# Shaping a minibinder for the ferric uptake regulation protein

The starting design is a helical, 65-residue minibinder modelled against the bacterial ferric uptake regulation protein, an iron-responsive gene regulator.

Target: MNERILRFESALKAAGLKLTYQRLEIYRELAKADDHPTVEILYQRLKNRMPTLSLDTIYRTLATLEEHGLITRVQTAESQAHFELTVPHHHHLICEKCGKITDFDWPAVDDAPLPEKVSCWGKVFHRKAILHGRCLGCQHILT

Starting binder: SEEIFKLLREAFPGATDEEISEFVYRLFFPDEEDRKRAAEFDEEIVIKEMERFLKEMLEEYRAEQ

This is the structural model for those sequences.
Amino acid sequence: MNERILRFESALKAAGLKLTYQRLEIYRELAKADDHPTVEILYQRLKNRMPTLSLDTIYRTLATLEEHGLITRVQTAESQAHFELTVPHHHHLICEKCGKITDFDWPAVDDAPLPEKVSCWGKVFHRKAILHGRCLGCQHILT
Amino acid sequence: SEEIFKLLREAFPGATDEEISEFVYRLFFPDEEDRKRAAEFDEEIVIKEMERFLKEMLEEYRAEQ
């Protein structure tokens, strides 16, 4: 936990941002999460220990952290955005039935030569595969 | 309160009380929106929230030593 906090503080400094109570608590909650929470889920998890926290504060904090690359918005079929700490070389499986997001590694995608059109376009900083389908748990529930 | 301030002095042995107070203030109330939000609550609620956070951070710091 302290090593992650020091790393977060350093990342904030590099972005020209100050460490604040609100940023740190929201970051800590995301660091513990392995389920890509939405803003509402984050709020429910934080509200008892942070009585002064508002949804608006979470939205603004997440927007700032996303802008500076410290967290990543996860695209889903749902209308609500999901969030995680930014992790390079990290891909998603999304079940279209239950909405579960599963992380996986795919070195073949990370290391593949870029197509000529992409290489000639400019510099690519990140690539991320998002696979939509049905998990095993949902395949036998076709009603 | 006095107990949490004593713990902060132990964590930052070269800091004056004024420096510690400024650190705490900037941590919790970095801009006017944060101050306005906190002013909407009873002072006791805000102080309890601040003390809870500071105690947790200090306990994590000490556990790593």
């Amino acid at each position: 936990m302290n090593e992650r906090i020091l790393r977060f503080e350093s990342a904030l400094k590099a972005a020209g941002l100050k460490l604040t109570y609100q940023r740190l608590e929201i970051y800590r909650e995301l660091a513990k999460a392995d389920d890509h929470p939405t803003v509402e889920i984050l709020y429910q998890r934080l509200k008892n220990r942070m009585p002064t926290l508002s949804l608006d504060t979470i939205y603004r904090t997440l927007a700032t952290l996303e802008e500076h690359g410290l967290i990543t918005r996860v695209q889903t079929a749902e209308s609500q955005a999901h969030f995680e700490l930014t992790v390079p070389h990290h891909h998603h499986l999304i079940c279209e039935k239950c909405g579960k997001i599963t992380d996986f590694d795919w070195p073949a995608v990370d290391d593949a030569p870029l197509p000529e059109k992409v290489s000639c376009w400019g510099k690519v900083f990140h690539r991320k595969a998002i696979l939509h389908g049905r998990c095993l748990g949902c395949q036998h529930i076709l009603t | 309160s006095e107990e949490i301030f004593k713990l902060l002095r132990e964590a930052f042995p070269g800091a004056t009380d004024e420096e510690i107070s400024e650190f705490v203030y900037r941590l919790f109330f970095p801009d006017e929106e944060d101050r306005k939000r906190a002013a909407e609550f009873d002072e006791e609620i805000v102080i309890k929230e601040m003390e809870r956070f500071l105690k947790e951070m200090l306990e994590e710091y000490r556990a790593e030593q």

Binder helix 2 lies against target Leu19, Thr20 and Tyr21. Helix 3 and the following loop meet the target loop from Pro51 to Ser54, while helix 4 runs from target Pro51, past Tyr21, to the target's N-terminus.

All structures and outcomes here are model predictions, and none comes from an experiment. Each candidate carries changes to the template, the best binder so far.

## Helix 4 and its neighbours

Problem: Binder Asp34 grazes target Gln22, and Ile45 rests on target Pro51. Does p.Asp34Glu/p.Ile45Leu affect binding?

Solution: It seems to: predicted binding weakens sharply, and the model cannot place the candidate reliably. Both changes preserve chemistry, so length or branching may matter, but their effects cannot be separated.

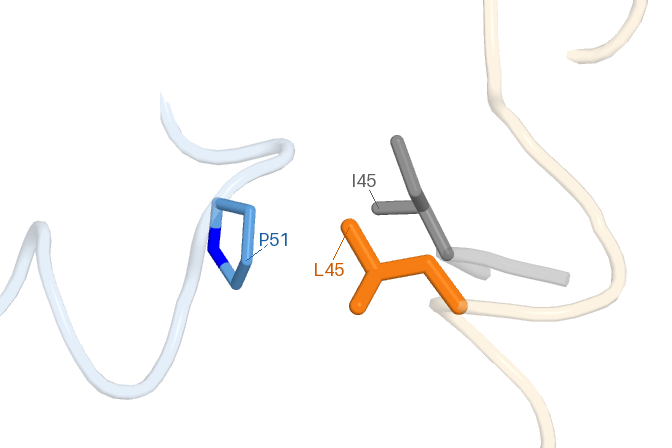
Change p.Ile45Leu near target Pro51, overlaid on the template's pose, with the old side chain gray, the new one orange and target residues blue. Here and below, any dashes link polar atoms that lie close in one sampled model; the description keeps to bonds found in a majority of the models.

Problem: Binder Asp42, in a loop, has no lasting target contact, while Glu64 packs against and hydrogen-bonds to target Asn2. How would you describe the impact of p.Asp42Pro/p.Glu64Ala?

Solution: Positive, most likely, and this candidate becomes the template. Ala64 only brushes target Met1 and Asn2, Pro42 makes no steady contact, and binder Arg37 loses its bond to the target Leu53 backbone. The contacts do not explain the gain, though proline may stiffen the loop.

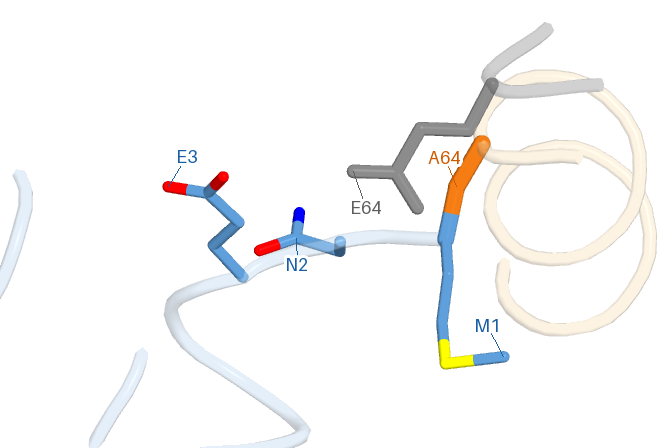
Change p.Glu64Ala beside target Met1, Asn2 and Glu3.

Problem: Binder Glu49 hydrogen-bonds to target Tyr21 and Thr52 and packs against both, plus Met50 and Pro51. Glu60 forms a salt bridge with target Arg28. Is the binder worse than the template after p.Glu49Asp/p.Glu60Gln?

Solution: Yes, it is predicted to bind far worse, with no dependable pose. Aspartate may fall short of Glu49's partners, and glutamine lacks the charge for a salt bridge.

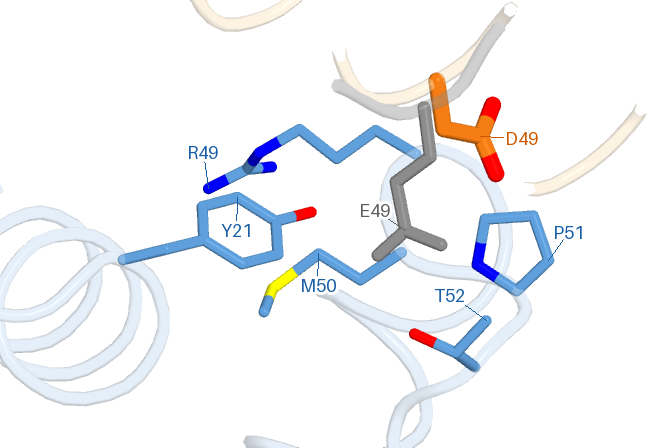
Change p.Glu49Asp, overlaid on the template's pose, near target Tyr21 and Arg49 to Thr52.

Problem: Binder Glu60 pairs with target Arg28. Is the binder improved by p.Glu60Asp?

Solution: It appears not; the prediction hardly moves, and the template stays. Asp60 keeps the salt bridge and adds packing and a backbone hydrogen bond with target Asn2. Either acid seems to serve here.

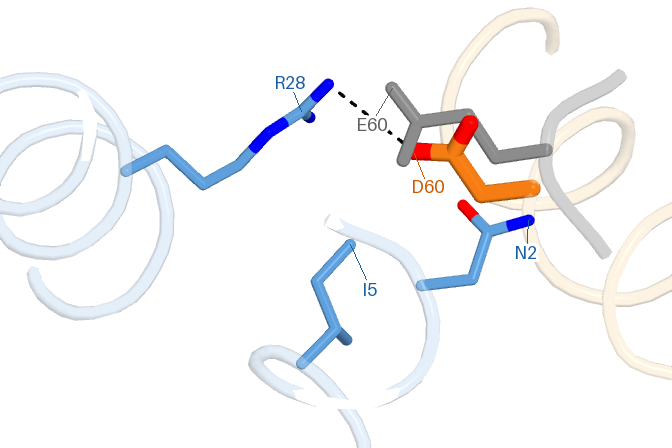
Change p.Glu60Asp among target Asn2, Ile5 and Arg28.

Problem: Binder Glu49 links target Tyr21 and Thr52, and Glu60 engages target Arg28. Does p.Glu49Gln/p.Glu60Lys leave binding intact?

Solution: No, predicted binding is badly impaired. Gln49 keeps its packing and one bond to target Thr52, but loses those to Tyr21 and the Thr52 backbone. Binder Leu27 and Arg52 also lose contacts with that tyrosine. Lys60 rests on target Asn2 and gives up the salt bridge, so either lost acid could be responsible.

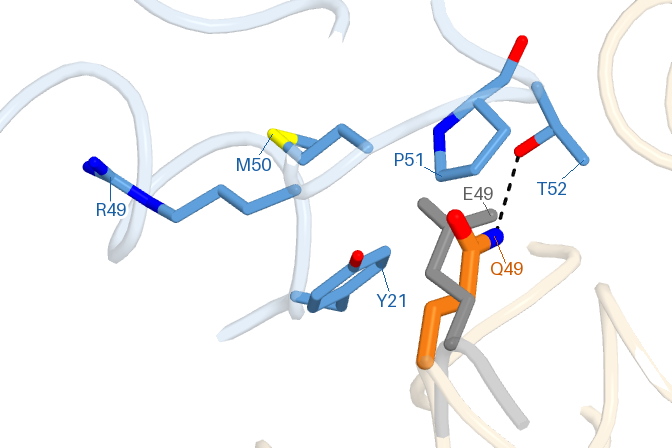
Change p.Glu49Gln near target Tyr21 and Arg49 to Thr52.

Problem: Binder Glu49 bonds to target Tyr21 and Thr52, whereas Tyr61 just skims target Met1. Does p.Glu49Val/p.Tyr61Ser affect binding?

Solution: It seems to: modelled binding weakens greatly and the placement becomes uncertain. Valine's side chain cannot hydrogen-bond, a plausible cause, although Ser61 may contribute.

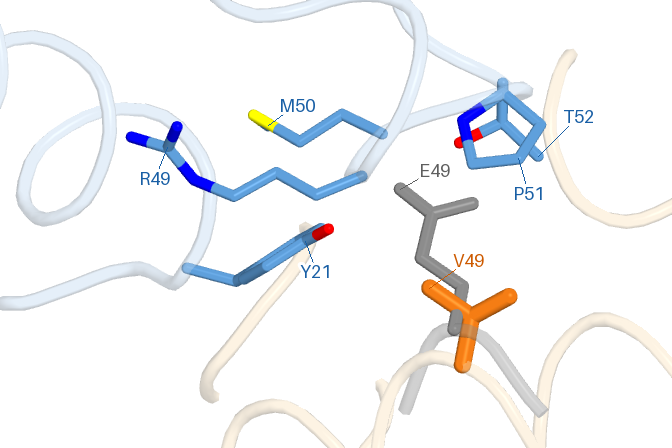
Change p.Glu49Val, overlaid on the template's pose, near target Tyr21 and Arg49 to Thr52.

Problem: Binder Tyr61 makes only glancing contact with target Met1. What is the impact of p.Tyr61Glu?

Solution: Negative, most likely, and the template stays. Glu61 grazes target Met1 and Asn2. Elsewhere, binder Phe28 loses a backbone hydrogen bond with target Gln22, while Arg37 regains its bond to target Leu53. The local contacts explain little; perhaps the ring supports the binder's own fold.

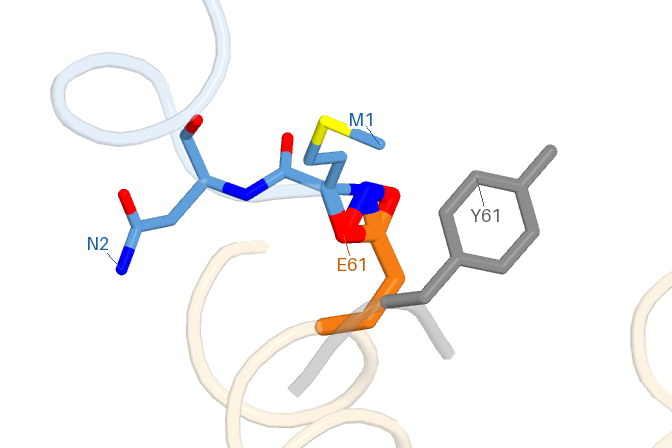
Change p.Tyr61Glu beside target Met1 and Asn2.

## Around target Tyr21

Problem: Binder Leu27 packs against target Thr20 and Tyr21, sharing a backbone hydrogen bond with the latter. Phe41 covers target Pro51 and Thr52. Is the binder worse after p.Leu27Phe/p.Phe41Asp?

Solution: Yes, it is expected to bind much worse, and no clear arrangement emerges. A charge may be a poor substitute for a ring against proline, but this pair cannot assign blame.

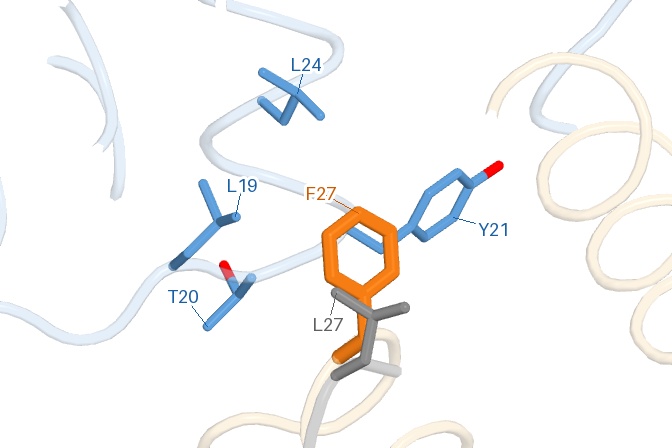
Change p.Leu27Phe, overlaid on the template's pose, near target Leu19, Thr20, Tyr21 and Leu24.

Problem: Binder Leu27 lies on target Thr20 and Tyr21. Arg52 hydrogen-bonds to target Tyr21 and the Arg49 backbone, and forms a salt bridge with target Glu25. Is the binder improved by p.Leu27Ser/p.Arg52Tyr?

Solution: It appears not; predicted binding worsens steeply, without a trustworthy pose. Serine offers little nonpolar surface and tyrosine no positive charge, so both sides of target Tyr21 may suffer.

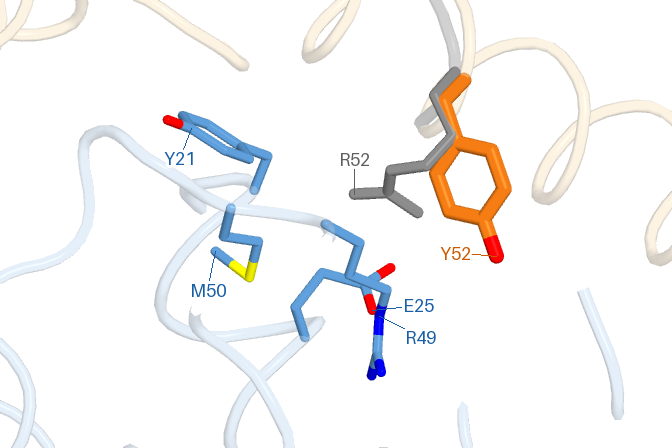
Change p.Arg52Tyr with target Tyr21, Glu25, Arg49 and Met50.

Problem: Binder Leu27 touches target Thr20 and Tyr21, while Glu51 in helix 4 has no regular partner on the target. Does p.Leu27Phe/p.Glu51Lys leave binding intact?

Solution: Yes, and it is predicted to improve it, making this the new template. Phe27 keeps the backbone bond and extends its packing to target Leu19, and binder Arg37 recovers its bond to target Leu53. The larger ring may fill this patch better, though Lys51 could help without touching the target. Phe27's success here makes Asp41 the likelier culprit in the earlier pair.

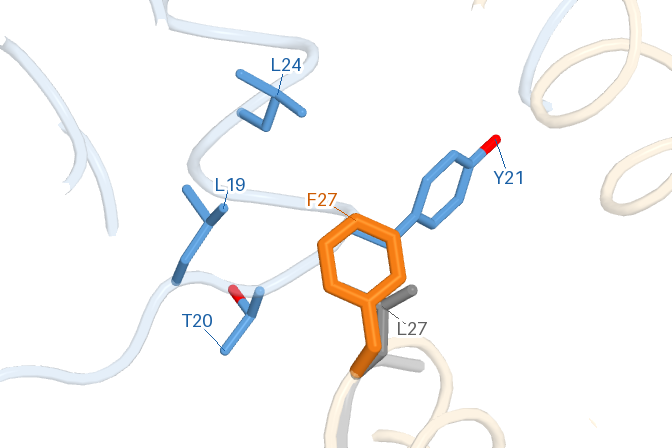
Change p.Leu27Phe against target Leu19, Thr20, Tyr21 and Leu24.

Problem: Binder Phe27 spans target Leu19 to Tyr21, and Arg52 joins target Tyr21, Glu25 and Arg49. Does p.Phe27Arg/p.Arg52Lys affect binding?

Solution: It seems to: computed binding weakens severely, and the model settles on no pose. Arg27 brings charge to a packing site, while Lys52 keeps the charge but lacks arginine's spread of hydrogen-bond donors. Either could matter.

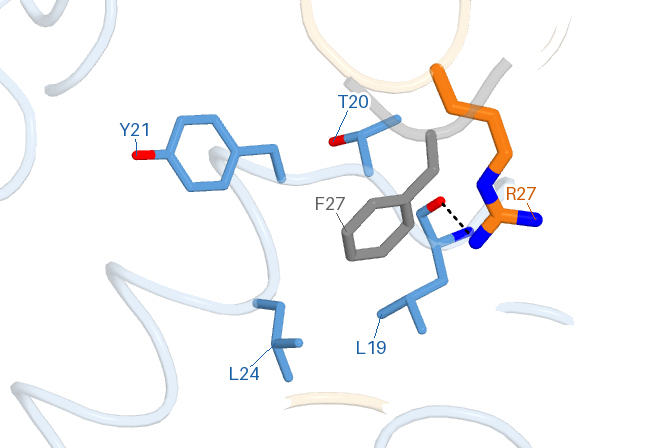
Change p.Phe27Arg with target Leu19, Thr20, Tyr21 and Leu24.

## The target's Pro51 loop and nearby helices

Problem: Binder Ile45 sits on target Pro51, and Glu49 reaches target Tyr21 and Met50 to Thr52. How would you describe the impact of p.Ile45Met/p.Glu49Asn?

Solution: Strongly negative, most likely. Met45 preserves its contact, but Asn49 touches only target Pro51 and makes none of the former hydrogen bonds. That loss is the more plausible cause, despite new packing of binder Met57 on target Leu24.

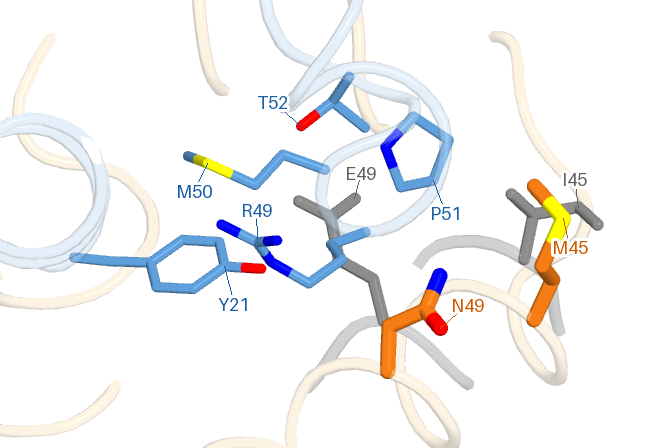
Changes p.Ile45Met/p.Glu49Asn near target Tyr21 and Arg49 to Thr52.

Problem: Binder Arg37 bonds to the backbone of target Thr52 and Leu53 and packs against Thr52 and Ser54. Phe41 lies over target Pro51 and Thr52. Is the binder worse after p.Arg37Thr/p.Phe41Ile?

Solution: No, it is predicted to bind about the same, so the template stays. Ile41 keeps both contacts, while Thr37 merely rests on target Thr52. New interactions may compensate: binder Asp31 pairs with target Arg60, Asp34 bonds to target Thr57, and Val46 meets target Thr52.

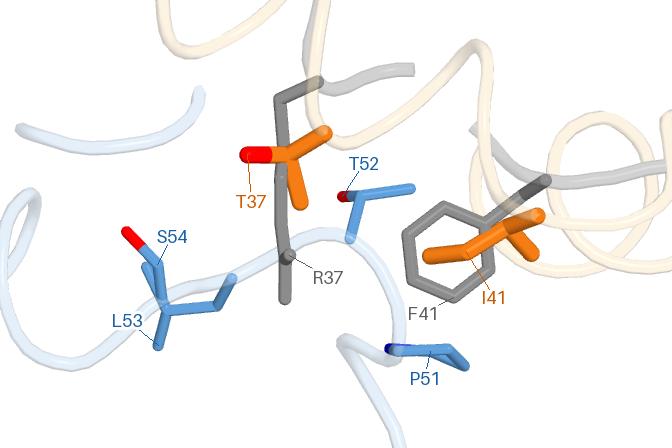
Changes p.Arg37Thr/p.Phe41Ile along target Pro51 to Ser54.

Problem: Binder Glu49 and Arg52 both hydrogen-bond to target Tyr21, and respectively engage target Thr52 and Glu25. Is the binder improved by p.Glu49Ala/p.Arg52Ile?

Solution: It appears not; modelled binding is far poorer and the pose is unresolved. Two nonpolar side chains presumably cannot sustain this polar network.

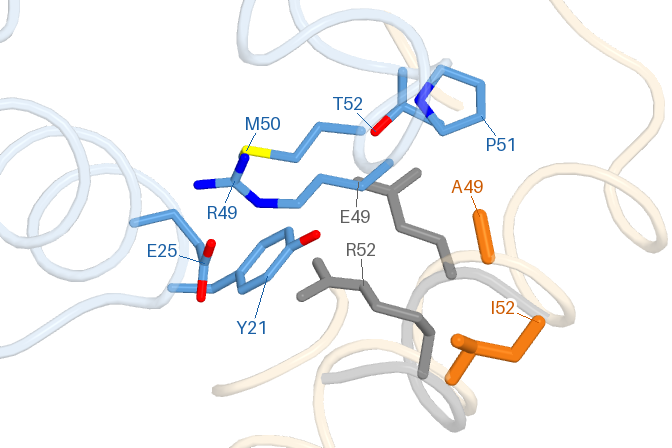
Changes p.Glu49Ala/p.Arg52Ile, overlaid on the template's pose, near target Tyr21, Glu25 and Arg49 to Thr52.

Problem: Binder Arg52 holds target Tyr21, Glu25 and the Arg49 backbone, despite like charges on target Arg28 and Arg49 nearby. Does p.Arg52Tyr alone leave binding intact?

Solution: No, it is predicted to impair it heavily, leaving no credible pose. Arginine's salt bridge and multiple hydrogen bonds apparently outweigh any repulsion.

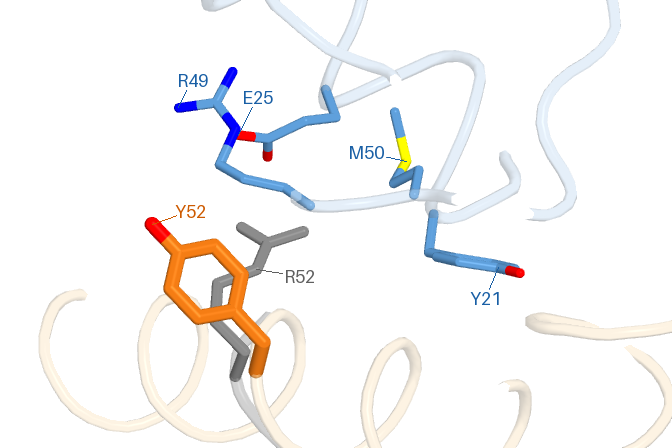
Change p.Arg52Tyr with target Tyr21, Glu25, Arg49 and Met50.

## Helices 2 and 3 near target Gln22

Problem: Binder Phe27 packs along target Leu19 to Tyr21 and bonds to the Tyr21 backbone. Does p.Phe27Asp affect binding?

Solution: It seems to: predicted binding weakens greatly. Asp27 keeps the backbone bond but loses all the packing, and binder Phe28 loses its bond to target Gln22. This site appears to need nonpolar bulk.

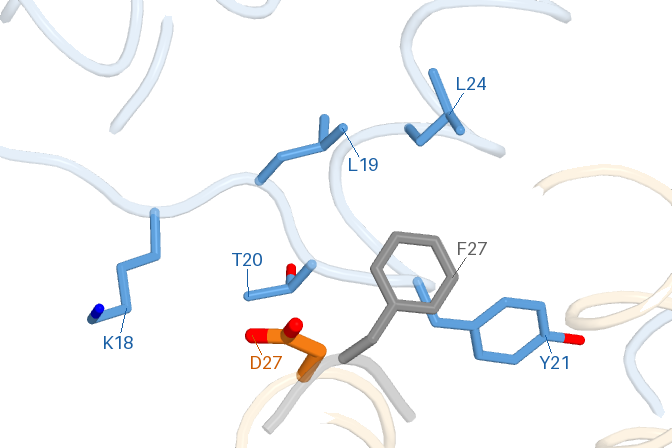
Change p.Phe27Asp beside target Lys18 to Tyr21 and Leu24.

Problem: Binder Phe28 leans on target Tyr21 and makes a backbone hydrogen bond with Gln22, while Glu49 bonds to target Tyr21 and Thr52. What is the impact of p.Phe28Ile/p.Glu49Ile?

Solution: Very negative, most likely, with no reliable placement. Losing Glu49's hydrogen bonds could account for this, so the pair says little about position 28.

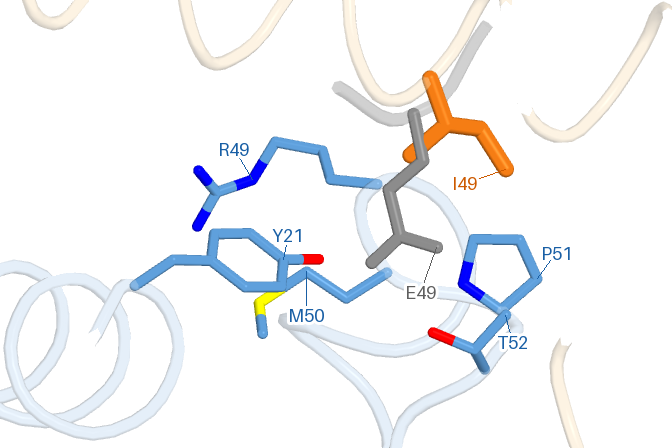
Change p.Glu49Ile, overlaid on the template's pose, near target Tyr21 and Arg49 to Thr52.

Problem: Binder Asp34, in helix 3, scarcely reaches target Gln22. Is the binder worse after p.Asp34Gln?

Solution: No, it is predicted to bind better, and it becomes the template. Gln34 packs against target Gln22 and hydrogen-bonds to target Thr57. A longer, neutral amide seems well suited to reaching both.

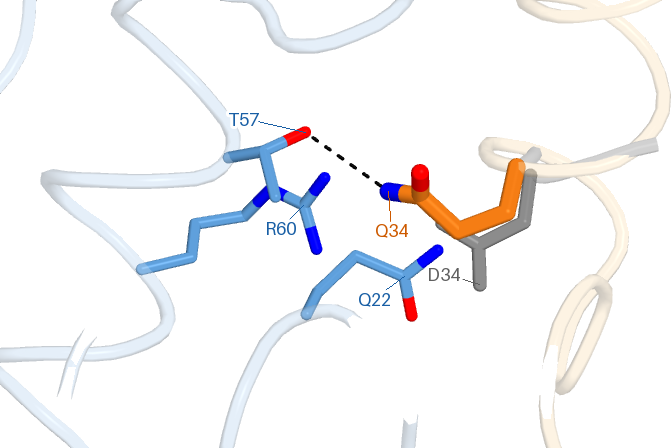
Change p.Asp34Gln among target Gln22, Thr57 and Arg60.

## The assembled interface

The best design carries p.Leu27Phe/p.Asp34Gln/p.Asp42Pro/p.Glu51Lys/p.Glu64Ala. It has a confidently modelled interface and is predicted to bind far better than the starting design.

Final binder: SEEIFKLLREAFPGATDEEISEFVYRFFFPDEEQRKRAAEFPEEIVIKEMKRFLKEMLEEYRAAQ

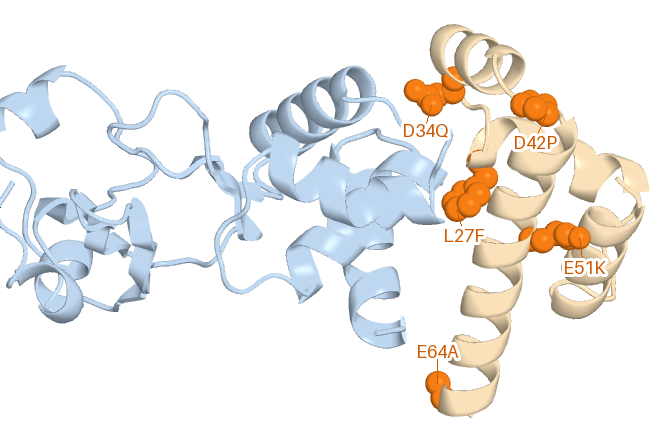
The final complex, with the target pale blue, the binder pale orange and side chains that differ from the start as orange spheres.

The predictions favor a binder that surrounds target Tyr21. Binder Phe27, Phe28 and Phe53 pack against it, while Glu49 and Arg52 hydrogen-bond to it and tie in target Thr52 and Glu25. Every candidate replacing Glu49 or Arg52 fares far worse, although Glu49 is never changed alone.

Around this core, the models favor a large nonpolar side chain at binder position 27, nonpolar packing from 41 and 45 against target Pro51, glutamine at 34, and an acid at 60 facing target Arg28. Pro42, Lys51 and Ala64 come along in improved candidates, but their individual value is unknown. The predictions argue against small polar or charged residues at 27, aspartate at 41, glutamate at 61, and even close chemical relatives at 49 and 52.